Biochemist: Which surface does the binder cover on this DUF3795 domain-containing protein from an unclassified Butyrivibrio?

The target: MPFSRHWIMHIEAMRRIKNKLCKIARKGVDPVAYCGFSCNHCFLSEWCGSCRTKHNVCSFATCAEDRICPNVRCCKEKDLDGCYECDELENCNKGFYIPSNDGANAAKGQALYIRKYGKKEFLKVHDRLHEKYDFQKTQEVLGQDYKEGLRILEESYME

The starting 85-residue minibinder: MTDEEIDKKVKKYEKEFDELLKKAKESEEYREKLIDWLADGPTKFLESFLEEAEKEGKDELTERQMEAVDTLLYQIDKAALLIND

Computed backbone of the complex, before any changes:
Amino acid sequence: MPFSRHWIMHIEAMRRIKNKLCKIARKGVDPVAYCGFSCNHCFLSEWCGSCRTKHNVCSFATCAEDRICPNVRCCKEKDLDGCYECDELENCNKGFYIPSNDGANAAKGQALYIRKYGKKEFLKVHDRLHEKYDFQKTQEVLGQDYKEGLRILEESYME
Amino acid sequence: MTDEEIDKKVKKYEKEFDELLKKAKESEEYREKLIDWLADGPTKFLESFLEEAEKEGKDELTERQMEAVDTLLYQIDKAALLIND
């Protein structure tokens, strides 16, 4: 059966409240996720408080039963700032890097860029790419192959 | 509201959510009830934190309020997954 107008209004109200709460949670928090994703341009930013928050209000990456992203768990166990500090990065298939995940290659290429050039330079280049591309197109461009994604980020830096 | 009152409300909502979610997986009628309950219960409760902060001219919540946010937003996310399923 189609959803009633009453139900649709409830969902919209809940989304507005969730968006406000997530913005409060993200305030002053590092926009670079443990896996190399940038929250600054993510389509989930309206509903996601980030994996960097004290209270783990990330709506999407923690859909597992224990509400903890495997990338975050791994980094905390190894006392790493993020996957970009991990020696196993290139060969890692954990969490967001599972090969069948649409964003896996883009995230890995971004994490490799962060390891090589740092988070500050990554954010500059990523912002520059988003002057041309929305989130979905950026993921397509960077996500075909993680080595190609890294090369594209490096070329964008040179621009 | 005191931290103790927040804690009691959150525990109550967690129990009620678990019961309603199980029924909603098996029944379209209970899917509608789950959404109504989320909107009238946890969502309004969390909205009251935002209203309180606005009255005090703040753009932040207390530690206990943010713990409640973490718990109850999970319920909204789980309901969204069920709806799309």
């Amino acid at each position: 059966m189609p959803f009633s107008r009453h139900w649709i209004m409830h969902i919209e109200a809940m989304r507005r409240i969730k968006n406000k709460l997530c913005k409060i949670a993200r305030k002053g928090v590092d926009p670079v996720a443990y896996c190399g994703f940038s929250c600054n341009h993510c389509f989930l930013s309206e509903w996601c408080g980030s994996c960097r928050t004290k209270h783990n209000v990330c709506s999407f990456a923690t859909c597992a039963e224990d509400r903890i992203c495997p990338n975050v768990r791994c980094c905390k166990e190894k006392d790493l700032d993020g996957c970009y500090e991990c020696d196993e990065l290139e060969n890692c298939n954990k969490g967001f890097y599972i090969p069948s995940n649409d964003g896996a290659n883009a995230a890995k290429g971004q994490a490799l860029y962060i390891r090589k050039y740092g988070k500050k330079e990554f954010l500059k280049v990523h912002d520059r790419l988003h002057e041309k591309y929305d989130f979905q197109k950026t993921q397509e461009v960077l996500g075909q192959d993680y080595k190609e994604g890294l090369r594209i980020l490096e070329e964008s830096y040179m621009e | 509201m005191t931290d103790e009152e927040i804690d009691k409300k959150v525990k109550k909502y967690e129990k009620e959510f678990d019961e309603l979610l199980k029924k909603a997986k098996e029944s379209e009628e209970y899917r509608e009830k789950l959404i109504d309950w989320l909107a009238d219960g946890p969502t309004k409760f969390l909205e009251s934190f935002l209203e309180e902060a606005e009255k005090e001219g703040k753009d932040e919540l207390t530690e206990r309020q943010m713990e409640a946010v973490d718990t109850l937003l999970y319920q909204i996310d789980k309901a969204a997954l069920l709806i799309n399923d």

Structural biologist: Its second and third helices cover a largely hydrophobic helical face and neighboring, more polar loops. Every structure and binding effect here is computed, not measured.

Biochemist: What happens with Glu28Ile, Asp36Tyr, Asp70Lys and Ile76Val?

Structural biologist: Binder Asp36 hydrogen-bonds to target His6 and Asp70 pairs with target Arg67; the other two only graze the surface. The candidate comes out level in the prediction, so the start remains the incumbent. Lys70 trades the salt bridge for target His55's backbone, while Tyr36 and Val76 meet target His10 and Met14. Gains may offset losses.

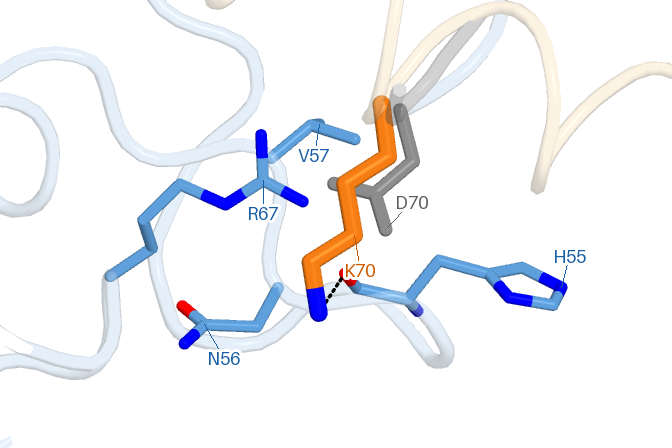
Asp70Lys near target His55 and Arg67, with the old side chain gray, the new orange and target residues blue. The close-ups each come from a single predicted structure, whose polar contacts are dashed; the text counts only contacts that most of the models share.

Biochemist: And Ile35Tyr, Thr43Glu, Leu46Asp and Glu47Ile?

Structural biologist: These helix 2 positions line the target helix from Trp7 to Leu21. The calculation strongly disfavors the candidate and finds no reliable placement. Putting carboxylates against hydrophobic target Met14, Ile17 and Leu21 is probably costly.

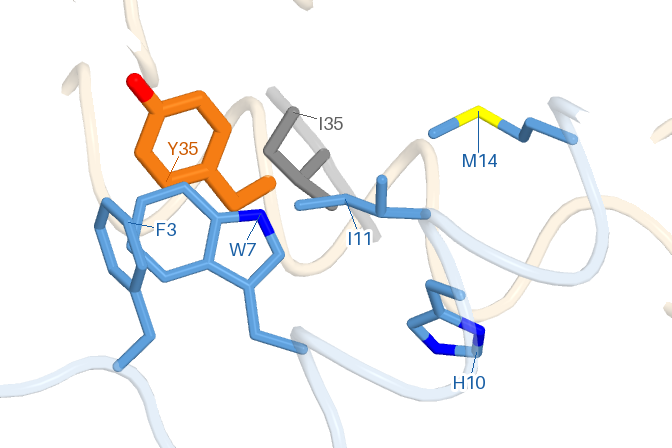
Ile35Tyr, overlaid on the earlier pose, near target Trp7 and His10.

Biochemist: What about Asp70Leu with Tyr74Glu?

Structural biologist: Both original residues contact target Arg67. The pair is predicted to be very damaging, leaving the binding mode uncertain. Removing a salt bridge and aromatic packing together may leave that arginine poorly held.

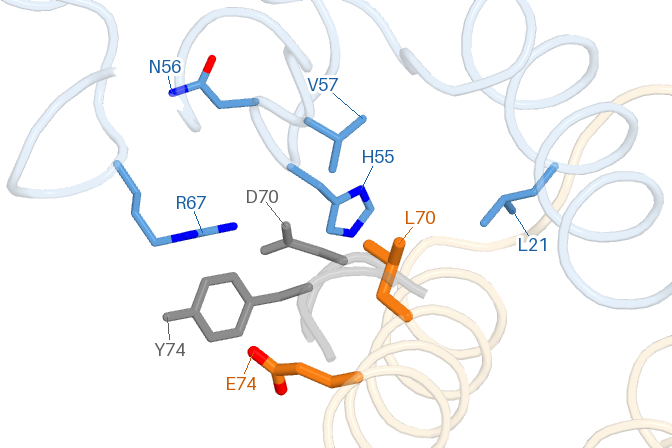
Asp70Leu and Tyr74Glu near target His55 and Arg67.

Biochemist: How do Leu50Phe, Glu63Asp, Met66Arg and Asp70Asn fare?

Structural biologist: Leu50 and Met66 rest on the target helix, and the acids pair with target Lys54 and Arg67. This candidate falls far behind in the prediction. No dependable pose emerges, though arginine may suit target Ala25 less than nonpolar methionine does.

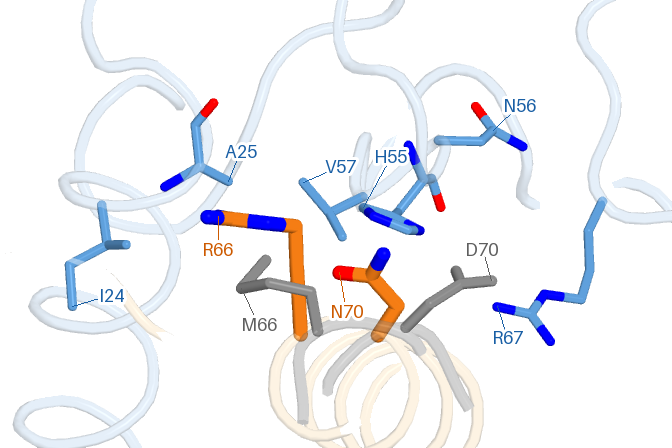
Asp70Asn and Met66Arg, overlaid on the earlier pose, near target Ala25 and Arg67.

Biochemist: And Ile35Leu, Asp40Leu and Leu46Lys?

Structural biologist: Ile35 touches target Trp7 and His10, Leu46 touches target Leu21, and Asp40 has no regular partner. The set is heavily disfavored by the calculation, with no clear docking. A charge at 46 is again suspect, but never appears alone.

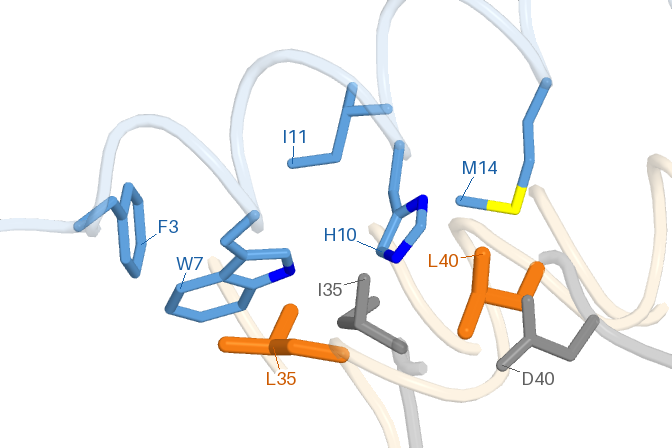
Ile35Leu and Asp40Leu, overlaid on the earlier pose, with target Trp7 and His10.

Biochemist: What of Leu73Phe with Asp77Ser?

Structural biologist: In helix 3, Leu73 lies against target Lys18 and Leu21, and Asp77 forms a salt bridge with that lysine. The candidate comes out behind in the prediction. Its placement is unresolved, so blaming the missing charge is only an inference.

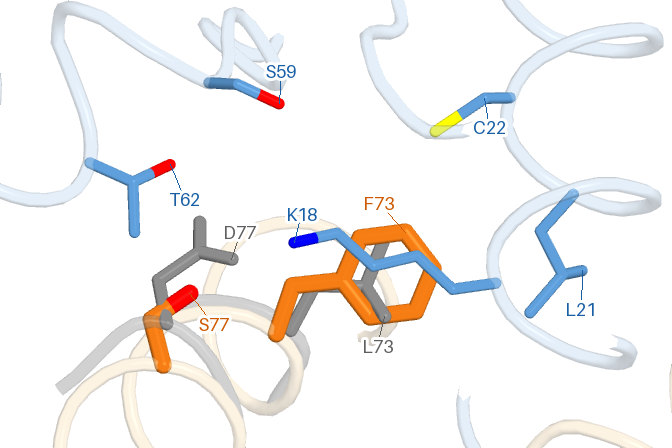
Leu73Phe and Asp77Ser near target Lys18 and Leu21.

Biochemist: And Arg31Lys with Glu32Trp?

Structural biologist: Arg31 brushes target Trp7, and Glu32 leans on it. The pair is predicted to be advantageous and becomes the incumbent. Trp32 keeps that contact, Lys31 has no lasting partner, and binder Asp36 now reaches Trp7 too. Packing between aromatic rings may help.

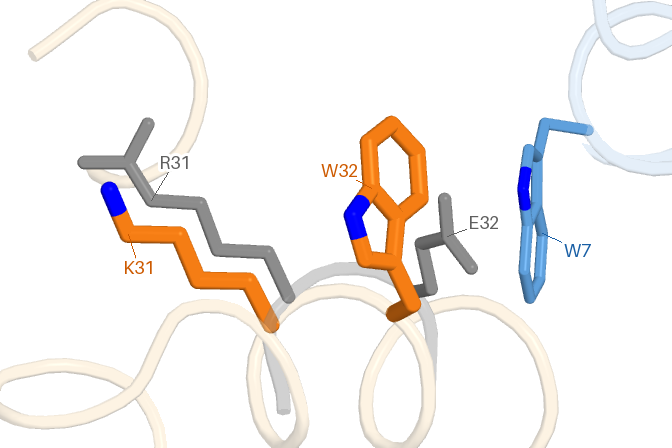
Glu32Trp and Arg31Lys beside target Trp7.

Biochemist: From there, what do Ile35Ala and Glu63Met do?

Structural biologist: Ile35 now sits on target Met14, while Glu63 pairs with target Lys54 and touches His55. The calculation strongly disfavors the change and yields no trustworthy pose. Losing hydrophobic bulk at one end and a salt bridge at the other could explain it.

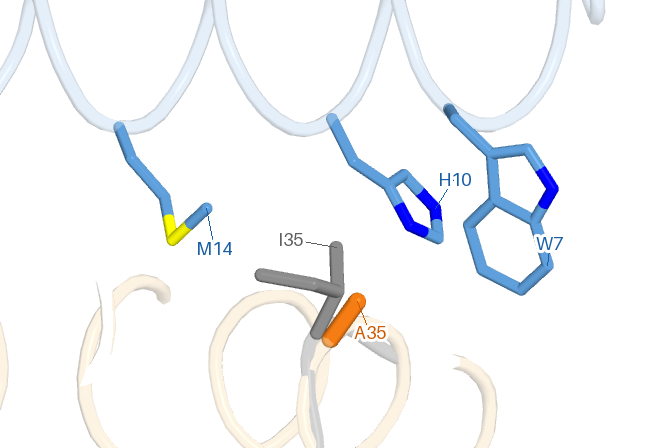
Ile35Ala, overlaid on the earlier pose, near target Trp7, His10 and Met14.

Biochemist: How about Leu38Phe and Asp70Leu?

Structural biologist: Leu38 skims target Met14, and Asp70 holds target Arg67. This candidate trails in the prediction. Phe38 settles on Met14 and Leu70 on target Thr53, His55 and Val57, but the bonds to Arg67 vanish. Added packing apparently fails to replace them.

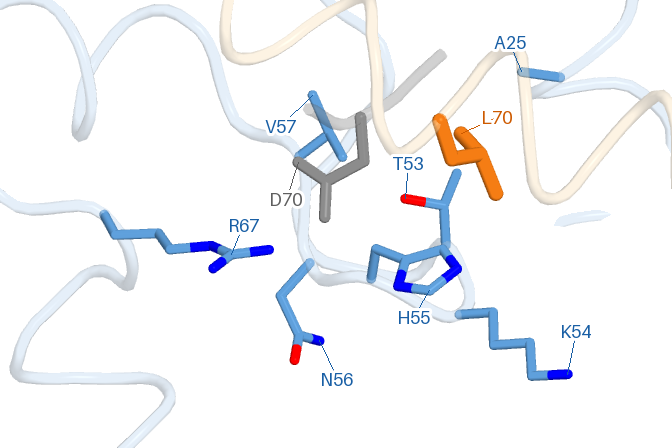
Asp70Leu among target Thr53, His55, Val57 and Arg67.

Biochemist: And Trp32Glu, Asp36Glu and Thr43Leu?

Structural biologist: Trp32 contacts target Trp7, Asp36 hydrogen-bonds to target His6 and His10, and Thr43 covers target Met14 and Ile17. The combination is predicted to be damaging. Leu43 adds target Ala13, but Glu36 drops the histidine bonds. Either that loss or the bulk at 43 might matter.

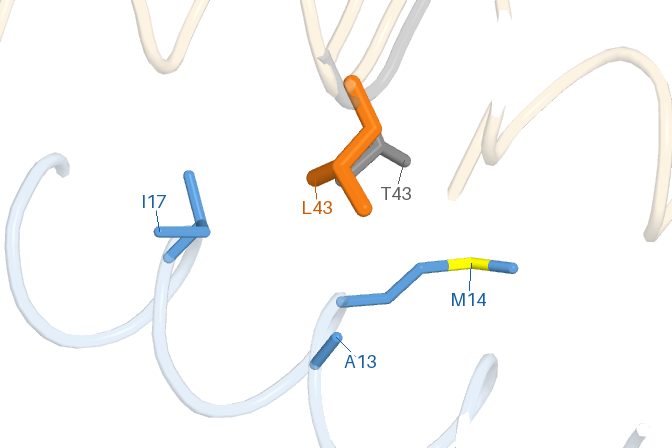
Thr43Leu near target Ala13, Met14 and Ile17.

Biochemist: What about Asp70Ser, Leu73Phe and Ile76Met?

Structural biologist: Asp70 engages target His55 and Arg67, Leu73 covers target Lys18 and Leu21, and Ile76 hardly reaches target Met14. Favored by the calculation, this becomes the incumbent. Ser70 hydrogen-bonds to Arg67 and the target backbone at His55 and Asn56. Phe73 adds target Cys22 and Val57, and Met76 meets Lys18. A small hydroxyl seems to suit the loop. Phe73 earlier lost alongside Asp77Ser, which casts suspicion on that partner.

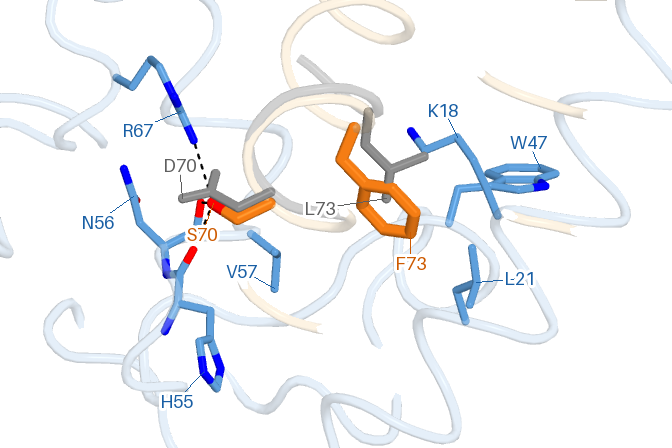
Asp70Ser and Leu73Phe near target Leu21, His55, Asn56 and Val57.

Biochemist: And Trp32Glu, Asp36Glu, Glu63Asp and Thr71Ile?

Structural biologist: Trp32 and Asp36 cluster around target Trp7, Glu63 bonds to target Lys54 and His55, and Thr71 grazes target Arg67. The candidate comes out ahead in the prediction, and all four mutations carry forward. Asp63 keeps those bonds and adds a backbone hydrogen bond with His55, while Ile71 stays peripheral and positions 32 and 36 lose contacts. The shorter acid may fit the loop better, though its effect is not isolated.

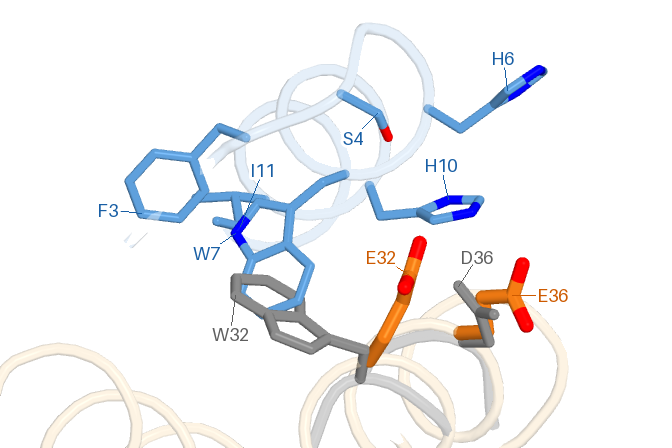
Trp32Glu and Asp36Glu near target His6, Trp7 and His10.

Biochemist: What follows from Ala39Ser, Asp63Trp, Met66Gln and Glu67Asp?

Structural biologist: Their current target partners include His10, Lys54, Ala25 and His55, respectively. The set is predicted to be severely damaging. Ser39 gains a hydrogen bond to His10, but Trp63 gives up the salt bridge and Gln66 leaves Ala25, probably the greater effects.

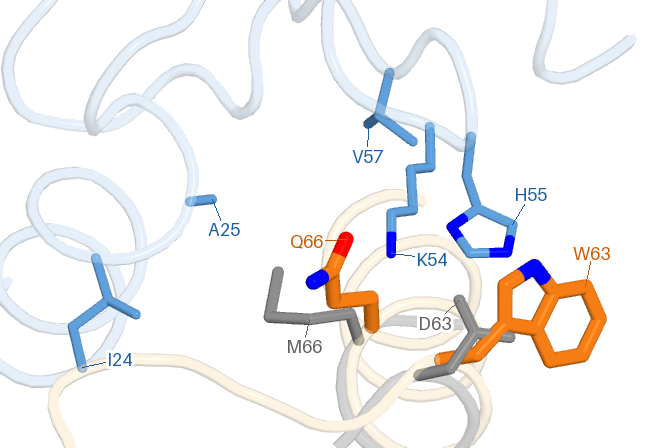
Asp63Trp and Met66Gln near target Ala25, Lys54 and His55.

Biochemist: And Glu47Tyr, Ser70Thr, Met76Leu and Asp77Asn?

Structural biologist: Glu47 touches target Ile17, Ser70 bonds into the target loop, and Met76 and Asp77 engage target Lys18. The prediction puts this far behind. Tyr47 stays on Ile17 and Leu76 shifts to target Met14. Thr70 keeps only its bond to target His55, and Asn77 hydrogen-bonds to Lys18 without pairing charges. The thinner polar network is a likely cause.

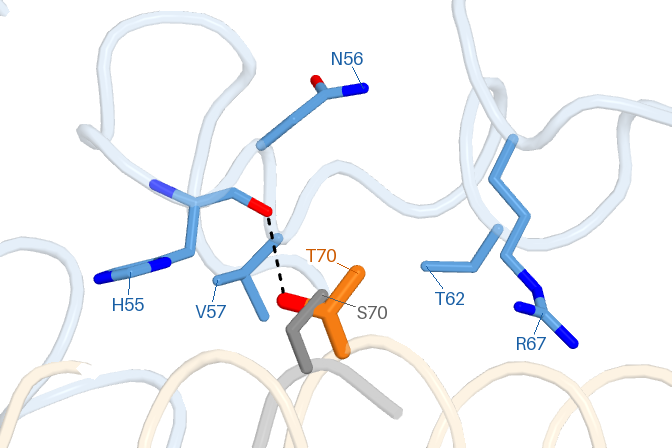
Ser70Thr near target His55, Asn56 and Arg67.

Biochemist: How do Ile35Gln, Leu50Val and Asp77Ala compare?

Structural biologist: Ile35 spans target Trp7 and Met14, Leu50 covers target Ile17, Lys20 and Leu21, and Asp77 bonds to target Lys18 and Ser59. The candidate is sharply disfavored by the calculation. Val50 keeps its partners, so the likelier costs are Gln35 withdrawing from the hydrophobic patch and Ala77 losing its polar bonds.

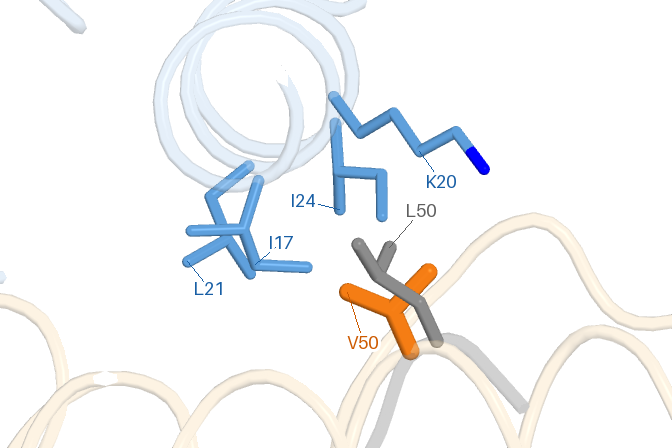
Leu50Val near target Ile17, Lys20 and Leu21.

Biochemist: And Lys31Leu, Glu36Tyr and Phe73Leu?

Structural biologist: Lys31 and Glu36 make only glancing contact, whereas Phe73 lies on target Lys18, Leu21 and Val57. These are predicted to be tolerated, without displacing the incumbent. Leu31 and Tyr36 both settle against target Trp7, perhaps compensating for Leu73 falling short of Val57.

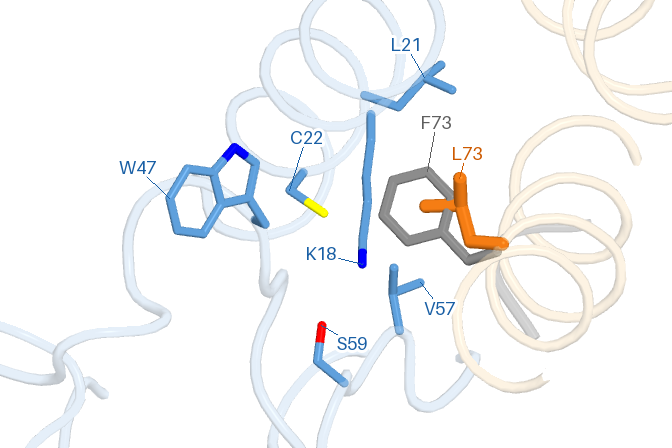
Phe73Leu near target Lys18, Leu21 and Val57.

Biochemist: What about Ile35Val, Asp63Glu, Met66Gln and Ser70Asp?

Structural biologist: Ile35 rests on target Trp7 and Met14 and Met66 on target Ala25, while Asp63 and Ser70 hydrogen-bond around target His55. The candidate comes out behind in the prediction. Val35 moves to target His10, Gln66 stays on Ala25, and Glu63 still pairs with target Lys54. Positions 63 and 70 lose their hydrogen bonds to the loop, a plausible reason.

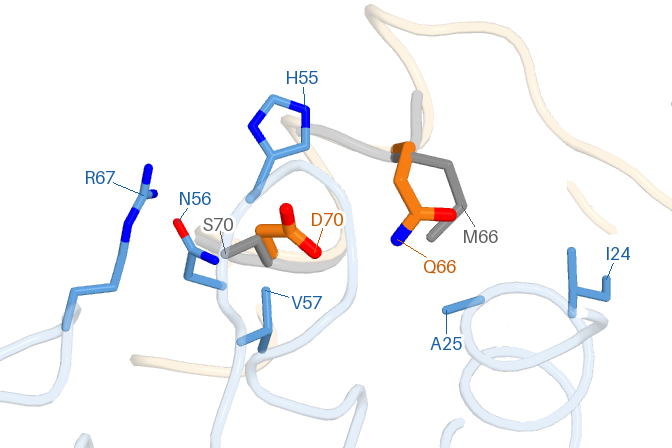
Ser70Asp and Met66Gln near target Ala25, His55 and Arg67.

Biochemist: Which design is best overall?

Structural biologist: The incumbent carrying Arg31Lys, Asp36Glu, Glu63Asp, Asp70Ser, Thr71Ile, Leu73Phe and Ile76Met, with position 32 back to glutamate. It comes out far ahead of the start in the prediction, with a confidently modelled interface.

Its sequence: MTDEEIDKKVKKYEKEFDELLKKAKESEEYKEKLIEWLADGPTKFLESFLEEAEKEGKDELTDRQMEAVSILFYQMDKAALLIND

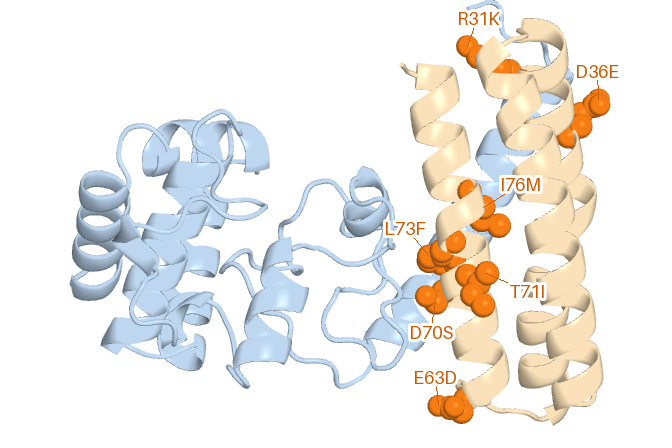
The final complex, target pale blue and binder pale orange, with side chains that differ from the start as orange spheres.

Biochemist: So what does this target want from a binder?

Structural biologist: On helix 2, the predictions favor an uncharged, mostly hydrophobic stripe of Ile35, Ala39, Thr43, Leu46 and Leu50, covering the target from Trp7 to Leu21. On helix 3, they favor Met66 against target Ala25 and a large hydrophobic residue at 73, with phenylalanine retained and leucine tolerated in combination. They also favor polar anchors: a short acid at 63 for target Lys54 and His55, serine at 70 for the target's loop backbone and Arg67, and aspartate at 77 for target Lys18 and Ser59. Binder positions 31, 32 and 36 look more permissive.

Candidates that put a charge at 46, shrink 35 or make it polar, place leucine at 70, or remove the acid at 63 or 77 are all disfavored by the calculation. Those are the changes to avoid, although the mutations come in groups and each individual preference remains an inference.